Nanobody variants against a Salinispora H-type lectin domain

The target was an H-type lectin domain-containing protein from Salinispora.

Target sequence: MTHWQSGMYITPARLGERESDEVAVSFVDLTSHTQVVTFAAPFAAPPHVSTQIVSGSGAAARWESRPINISTTGFTLFLYRGDGSVSPSTWTDVPVQWIAVL

Starting nanobody, numbered sequentially along the chain: EVQLVESGGGLVQAGGSLRLFCAASGFTFDLSVTAWLRQAPGKRREWVAYIIGEGDTIYADSVRDRFTISRDNAKNTVSLQMNSLKPEDTAIYFCAARAIPTSSDESPDDDFEHWGQGTQVTVSS

Every structure and outcome described here was predicted, and none was measured.

1. The first design carried R98->Y in the binder's CDR3, where the arginine had hydrogen-bonded to target S32. The mutation badly hurt predicted binding relative to the reference (the best design so far, here the starting one) and was dropped. The variant could not be placed reliably on the target. A rigid ring may have fitted this version of the loop less well than the flexible arginine.

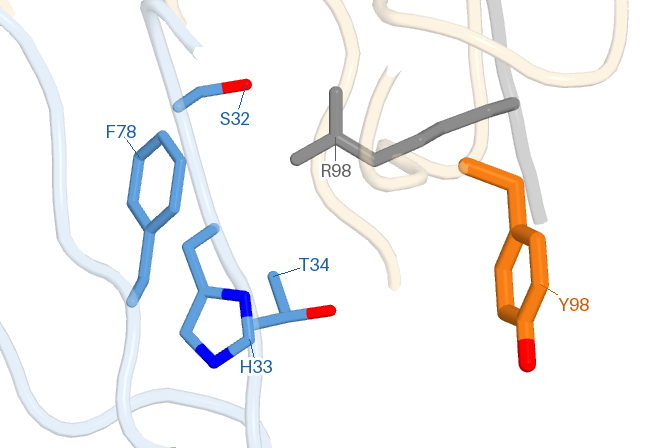
R98->Y with the old side chain in gray, the new one in orange, and target S32, H33, T34 and F78 in blue. Dashes in these pictures mark polar contacts in a single prediction; the text counts only contacts that most of the models share.

2. V33->D changed a CDR1 valine that had packed against target F78. Predicted affinity fell far below that of the reference, so valine stayed. No dependable bound structure emerged, probably because burying a carboxylate against an aromatic ring cost both hydration and a hydrophobic contact.

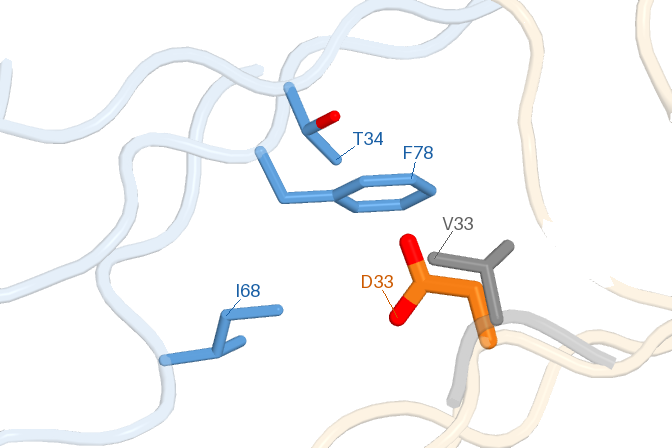
V33->D overlaid on the reference pose, with target T34, I68 and F78.

3. G53->L + S103->I altered a CDR2 glycine that had grazed target I68 and N69 and a CDR3 serine that had grazed target V36. With both mutations, the binder's computed affinity dropped sharply, and neither was kept. The binding geometry became uncertain. Either larger side chain could have crowded the interface.

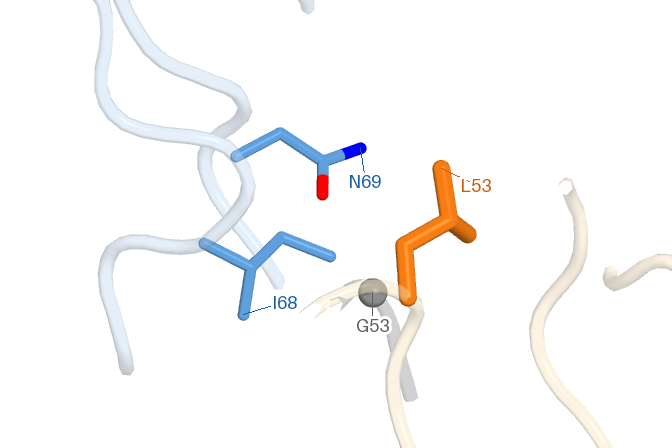
G53->L overlaid on the reference pose, beside target I68 and N69.

4. G53->T changed only that glycine, at the edge of target I68 and N69. Once it was made, the binder was predicted to grip far more loosely than the reference, and glycine was retained. The model found no convincing pose, suggesting that the position lacked room for a side chain or needed a backbone shape that glycine adopts easily.

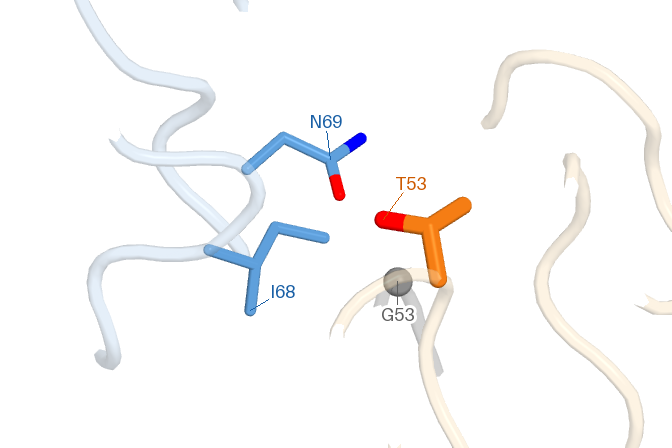
G53->T superimposed on the reference pose, with target I68 and N69.

5. P108->S replaced a CDR3 proline in faint contact with target H33. The variant roughly kept the reference's predicted affinity and was not adopted. The serine brushed target L30, and binder R98 and D110 lost hydrogen bonds to target S32 and T34, respectively. Gains elsewhere may have compensated, including binder Y50 packing against target S32 and a backbone hydrogen bond from binder E54 to target N69.

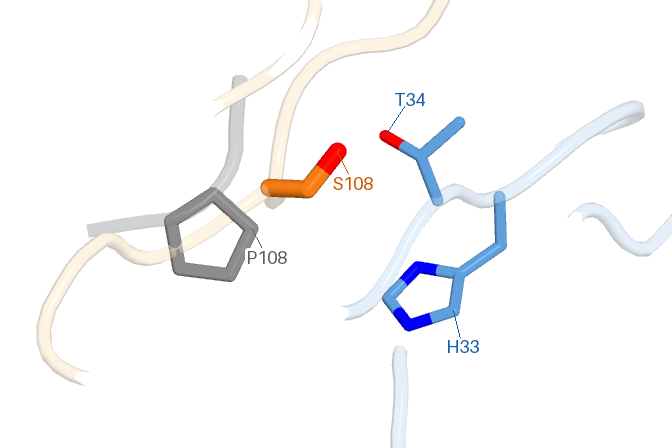
P108->S near target H33 and T34.

6. L31->N changed a CDR1 leucine that had only just reached target N69. Predicted recognition of the target was greatly improved, and this design became the reference. The asparagine hydrogen-bonded to target N69, as did the backbone of binder E54, while binder D111 gained hydrogen bonds to target T31. An amide probably suited this polar spot because it can donate and accept hydrogen bonds, which a leucine side chain cannot.

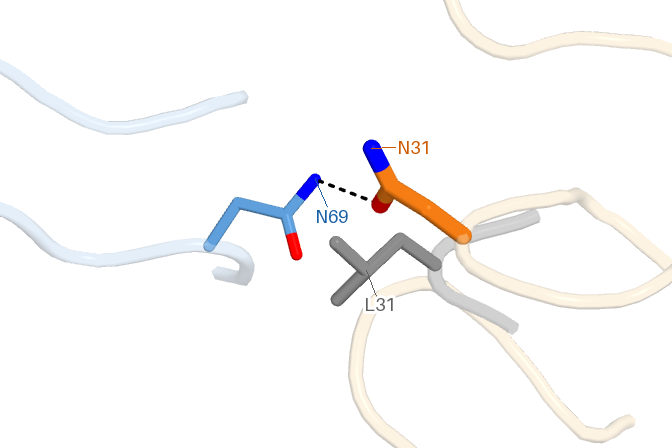
L31->N beside target N69.

7. R98->Y was made in the new reference, where the arginine had hydrogen-bonded to target T34. It hurt modelled binding severely and was set aside. As in design 1, no trustworthy pose resulted, so the CDR1 mutation had apparently done nothing to accommodate the ring.

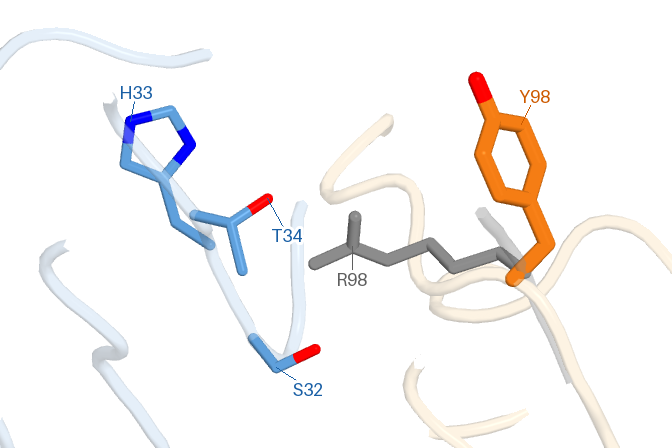
R98->Y overlaid on the reference pose, with target S32, H33 and T34.

8. I100->A shortened a CDR3 side chain that had lightly touched target I68, N69 and T76. Computed affinity fell relative to the reference, and isoleucine stayed. Alanine still skimmed target N69 and T76 but no longer reached I68. Binder N31 now bonded to target N69 through its backbone instead of its side chain, and binder R44 and W47 lost hydrogen bonds to target S87 and G84, respectively. The isoleucine's bulk may have helped seat the whole binder.

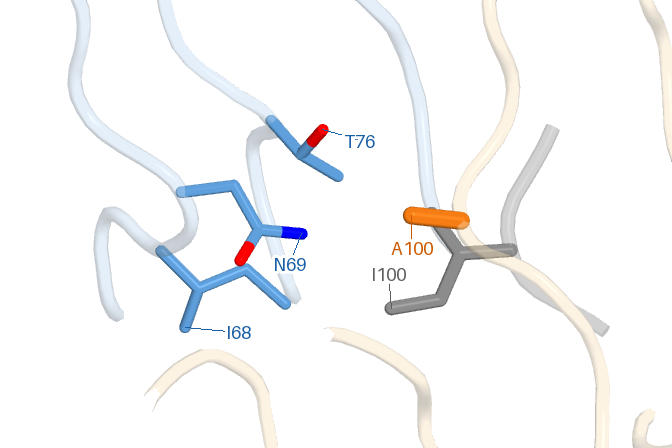
I100->A among target I68, N69 and T76.

9. R98->Y + D110->G changed two CDR3 residues, the arginine bonded to target T34 and an aspartate that by now barely reached target L30. With this pair, the binder's predicted affinity rose, and the design became the reference. Binder Y98 hydrogen-bonded to target S32, and the G110 backbone bonded to target T31 and S32. Since tyrosine alone had fared badly in design 7, glycine probably let the loop settle in a way that accommodated the ring. D110->G was never tested alone.

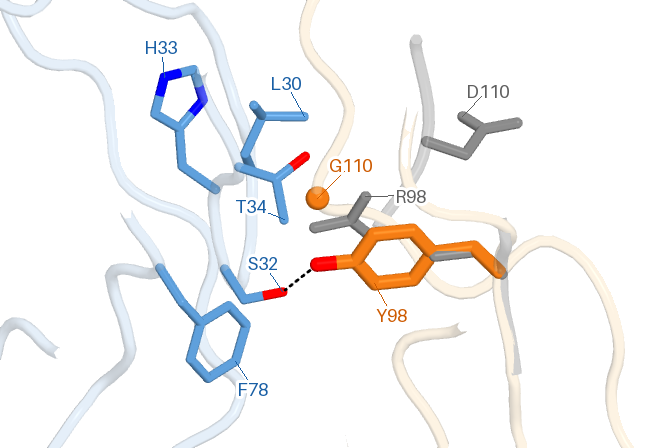
R98->Y + D110->G with target L30, S32, H33, T34 and F78, the earlier binder overlaid on the new pose.

10. D109->R reversed the charge of a CDR3 residue whose backbone had hydrogen-bonded to target T34. After this mutation the binder was predicted to hold the target more tightly, and it became the reference. The backbone bonds persisted, binder Y98 and P101 gained packing against target T34, and binder I100 settled against target T76. The arginine side chain made no new contact, so the benefit may have come from removing a negative charge from an acidic loop.

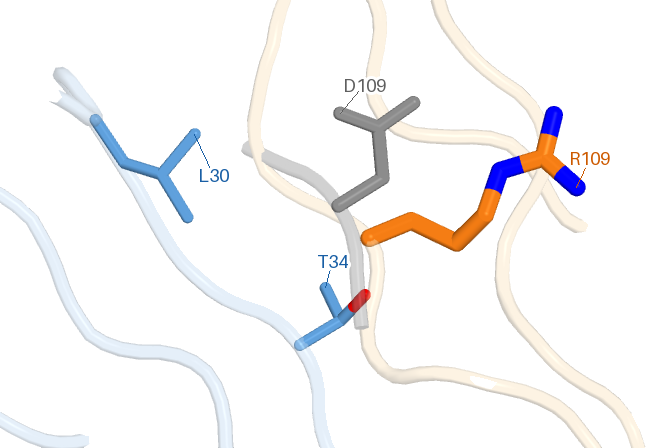
D109->R near target L30 and T34.

11. Y98->R + P101->G replaced the tyrosine that had bonded to target S32 and rested on T34, along with a CDR3 proline lying against target T34 and V36. The variant lost much of its predicted affinity and was discarded. Both new residues made only glancing contacts, and the bond from binder G110 to target S32 disappeared. Loss of the ring, a floppier loop or both could have been responsible.

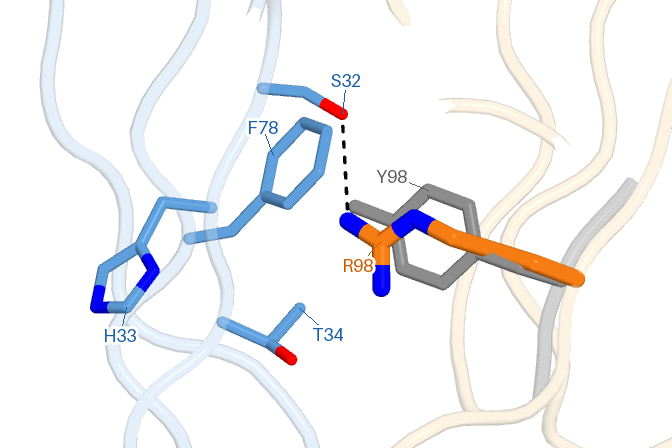
Y98->R with target S32, H33, T34 and F78.

12. E54->R reversed a charge in CDR2, where the glutamate's backbone had hydrogen-bonded to target N69. Modelled recognition was far poorer than in the reference, which stood. No reliable complex was obtained, and the earlier backbone contact did not explain why the side chain mattered so much.

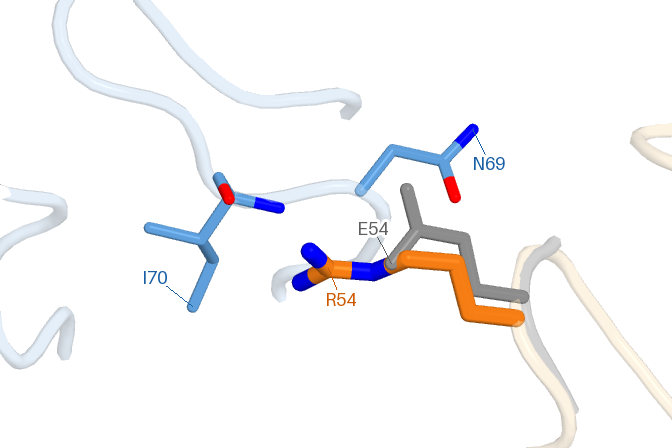
E54->R superimposed on the reference pose, beside target N69 and I70.

13. D56->Q + R109->T changed a CDR2 aspartate that had packed and formed a salt bridge with target R66, and the arginine whose backbone had bonded to target T34. Together they hurt predicted binding greatly and were not carried forward. The binder's placement became uncertain. Losing the salt bridge was a plausible cause, although a beta-branched threonine could also have disturbed CDR3.

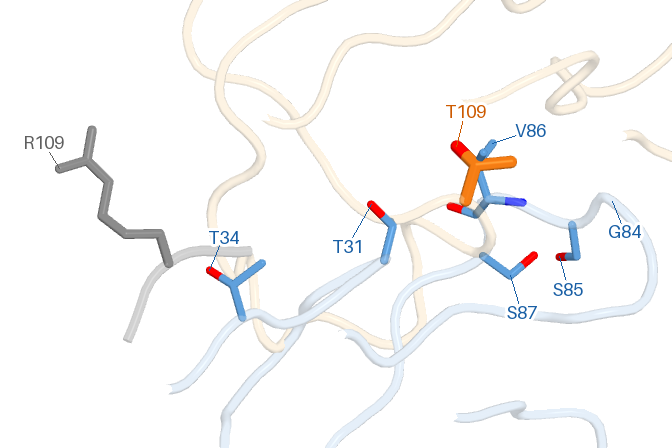
R109->T overlaid on the reference pose, with target T31, T34 and G84 to S87.

14. R109->N changed that arginine alone, at its backbone contact with target T34. Expected affinity stayed about level, and the reference was unchanged. Asparagine preserved the backbone bonds, while binder I100 gained packing against target T34 and binder G110 lost its bond to target S32. This suggested that removing the aspartate had mattered more in design 10 than adding a positive charge.

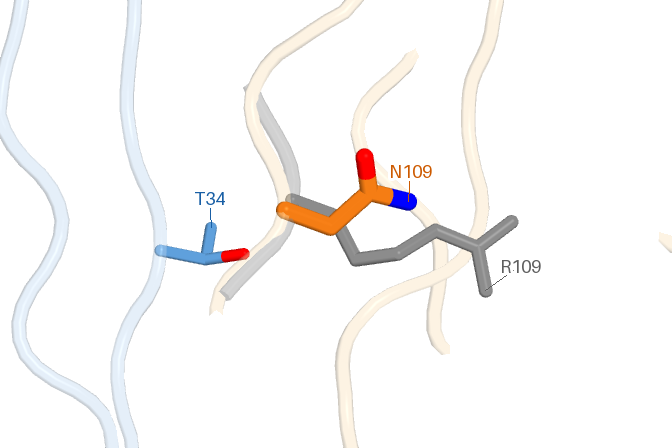
R109->N beside target T34.

15. T57->Q altered a CDR2 threonine whose backbone had hydrogen-bonded to target R66. With glutamine there, the binder's predicted affinity held roughly steady, and the mutation was not adopted. The bond survived, and binder D111 gained packing against target L30. The swap was probably tolerated because the contact ran through the main chain.

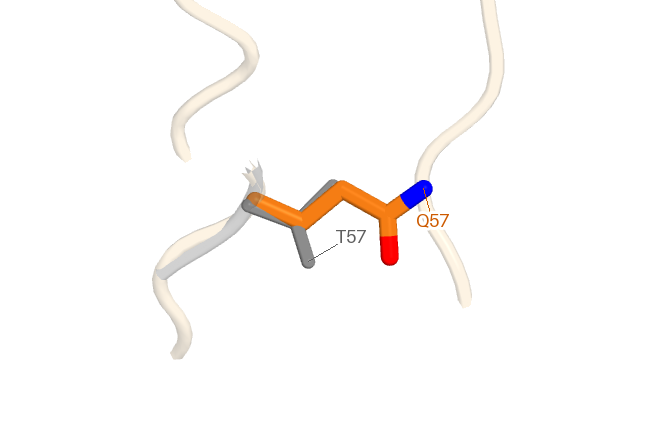
T57->Q, with no target residue near enough to be drawn.

16. G53->T + I100->Q changed the glycine bordering target I68 and N69 and the isoleucine resting on target T76. Once both were made, the modelled grip was far looser than that of the reference, and neither was kept. No credible pose was found. G53->T had been very damaging alone in design 4 and may have sufficed here, leaving the effect of glutamine unknown.

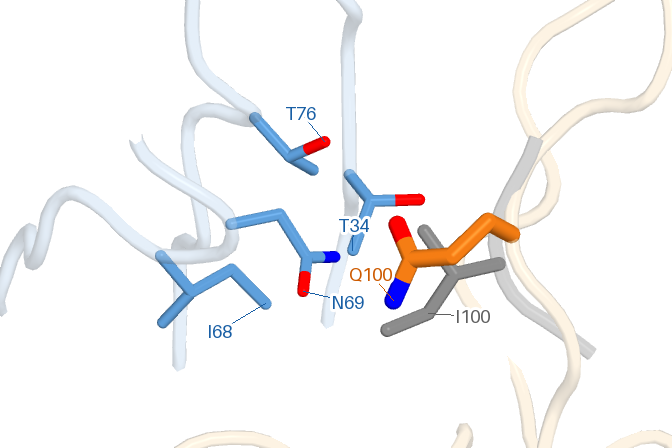
I100->Q among target T34, I68, N69 and T76.

17. Y98->N replaced the tyrosine that had hydrogen-bonded to target S32 and packed against T34. The variant lost a great deal of computed affinity, so tyrosine stayed. Its bound position could not be established. Asparagine was probably too short to supply both the packing and the hydrogen bond.

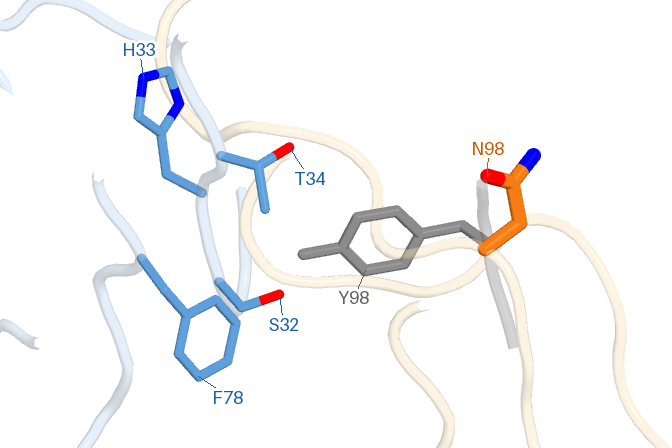
Y98->N superimposed on the reference pose, with target S32, H33, T34 and F78.

The best design overall was design 10, which carried L31->N + R98->Y + D109->R + D110->G. Its interface was modelled with confidence, and its predicted binding was far better than that of the starting nanobody.

Final sequence: EVQLVESGGGLVQAGGSLRLFCAASGFTFDNSVTAWLRQAPGKRREWVAYIIGEGDTIYADSVRDRFTISRDNAKNTVSLQMNSLKPEDTAIYFCAAYAIPTSSDESPRGDFEHWGQGTQVTVSS

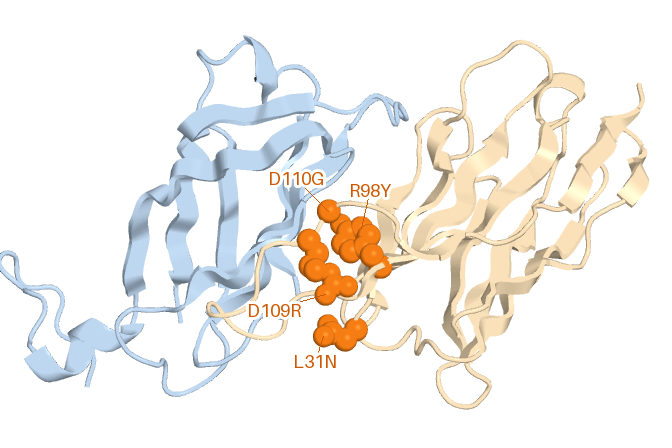
The final complex, with the target in pale blue, the binder in pale orange and the side chains that differ from the start as orange spheres.

The predictions favored a hydrophobic center with polar contacts around it. Binder V33, Y50, I52 and I58 covered the target patch formed by I68, F78 and Y80, and framework W47 lay against target Y80 and the adjoining loop. Around this center, binder D56 paired with target R66, and an amide at binder position 31 suited target N69 far better than leucine did. Of these positions, only 31 and 33 were varied alone, so the case for the others rested mainly on modelled contacts.

In CDR3, the predictions favored a backbone that could hydrogen-bond to target S32 and T34. That meant tyrosine at binder position 98 together with glycine at 110, and arginine or asparagine rather than aspartate at 109. Nonpolar binder I100 and P101 supplied packing against target T76, T34 and V36. Binder positions 57 and 108 each tolerated the one substitution tried.

The changes predicted to be worth avoiding in the binder were aspartate at 33, replacement of G53 with a bulkier residue, arginine at 54, alanine at 100, asparagine at 98, and Y98 while D110 remained. That last case showed that a mutation which ranked poorly alone could still belong in the best design once another residue in its loop had changed.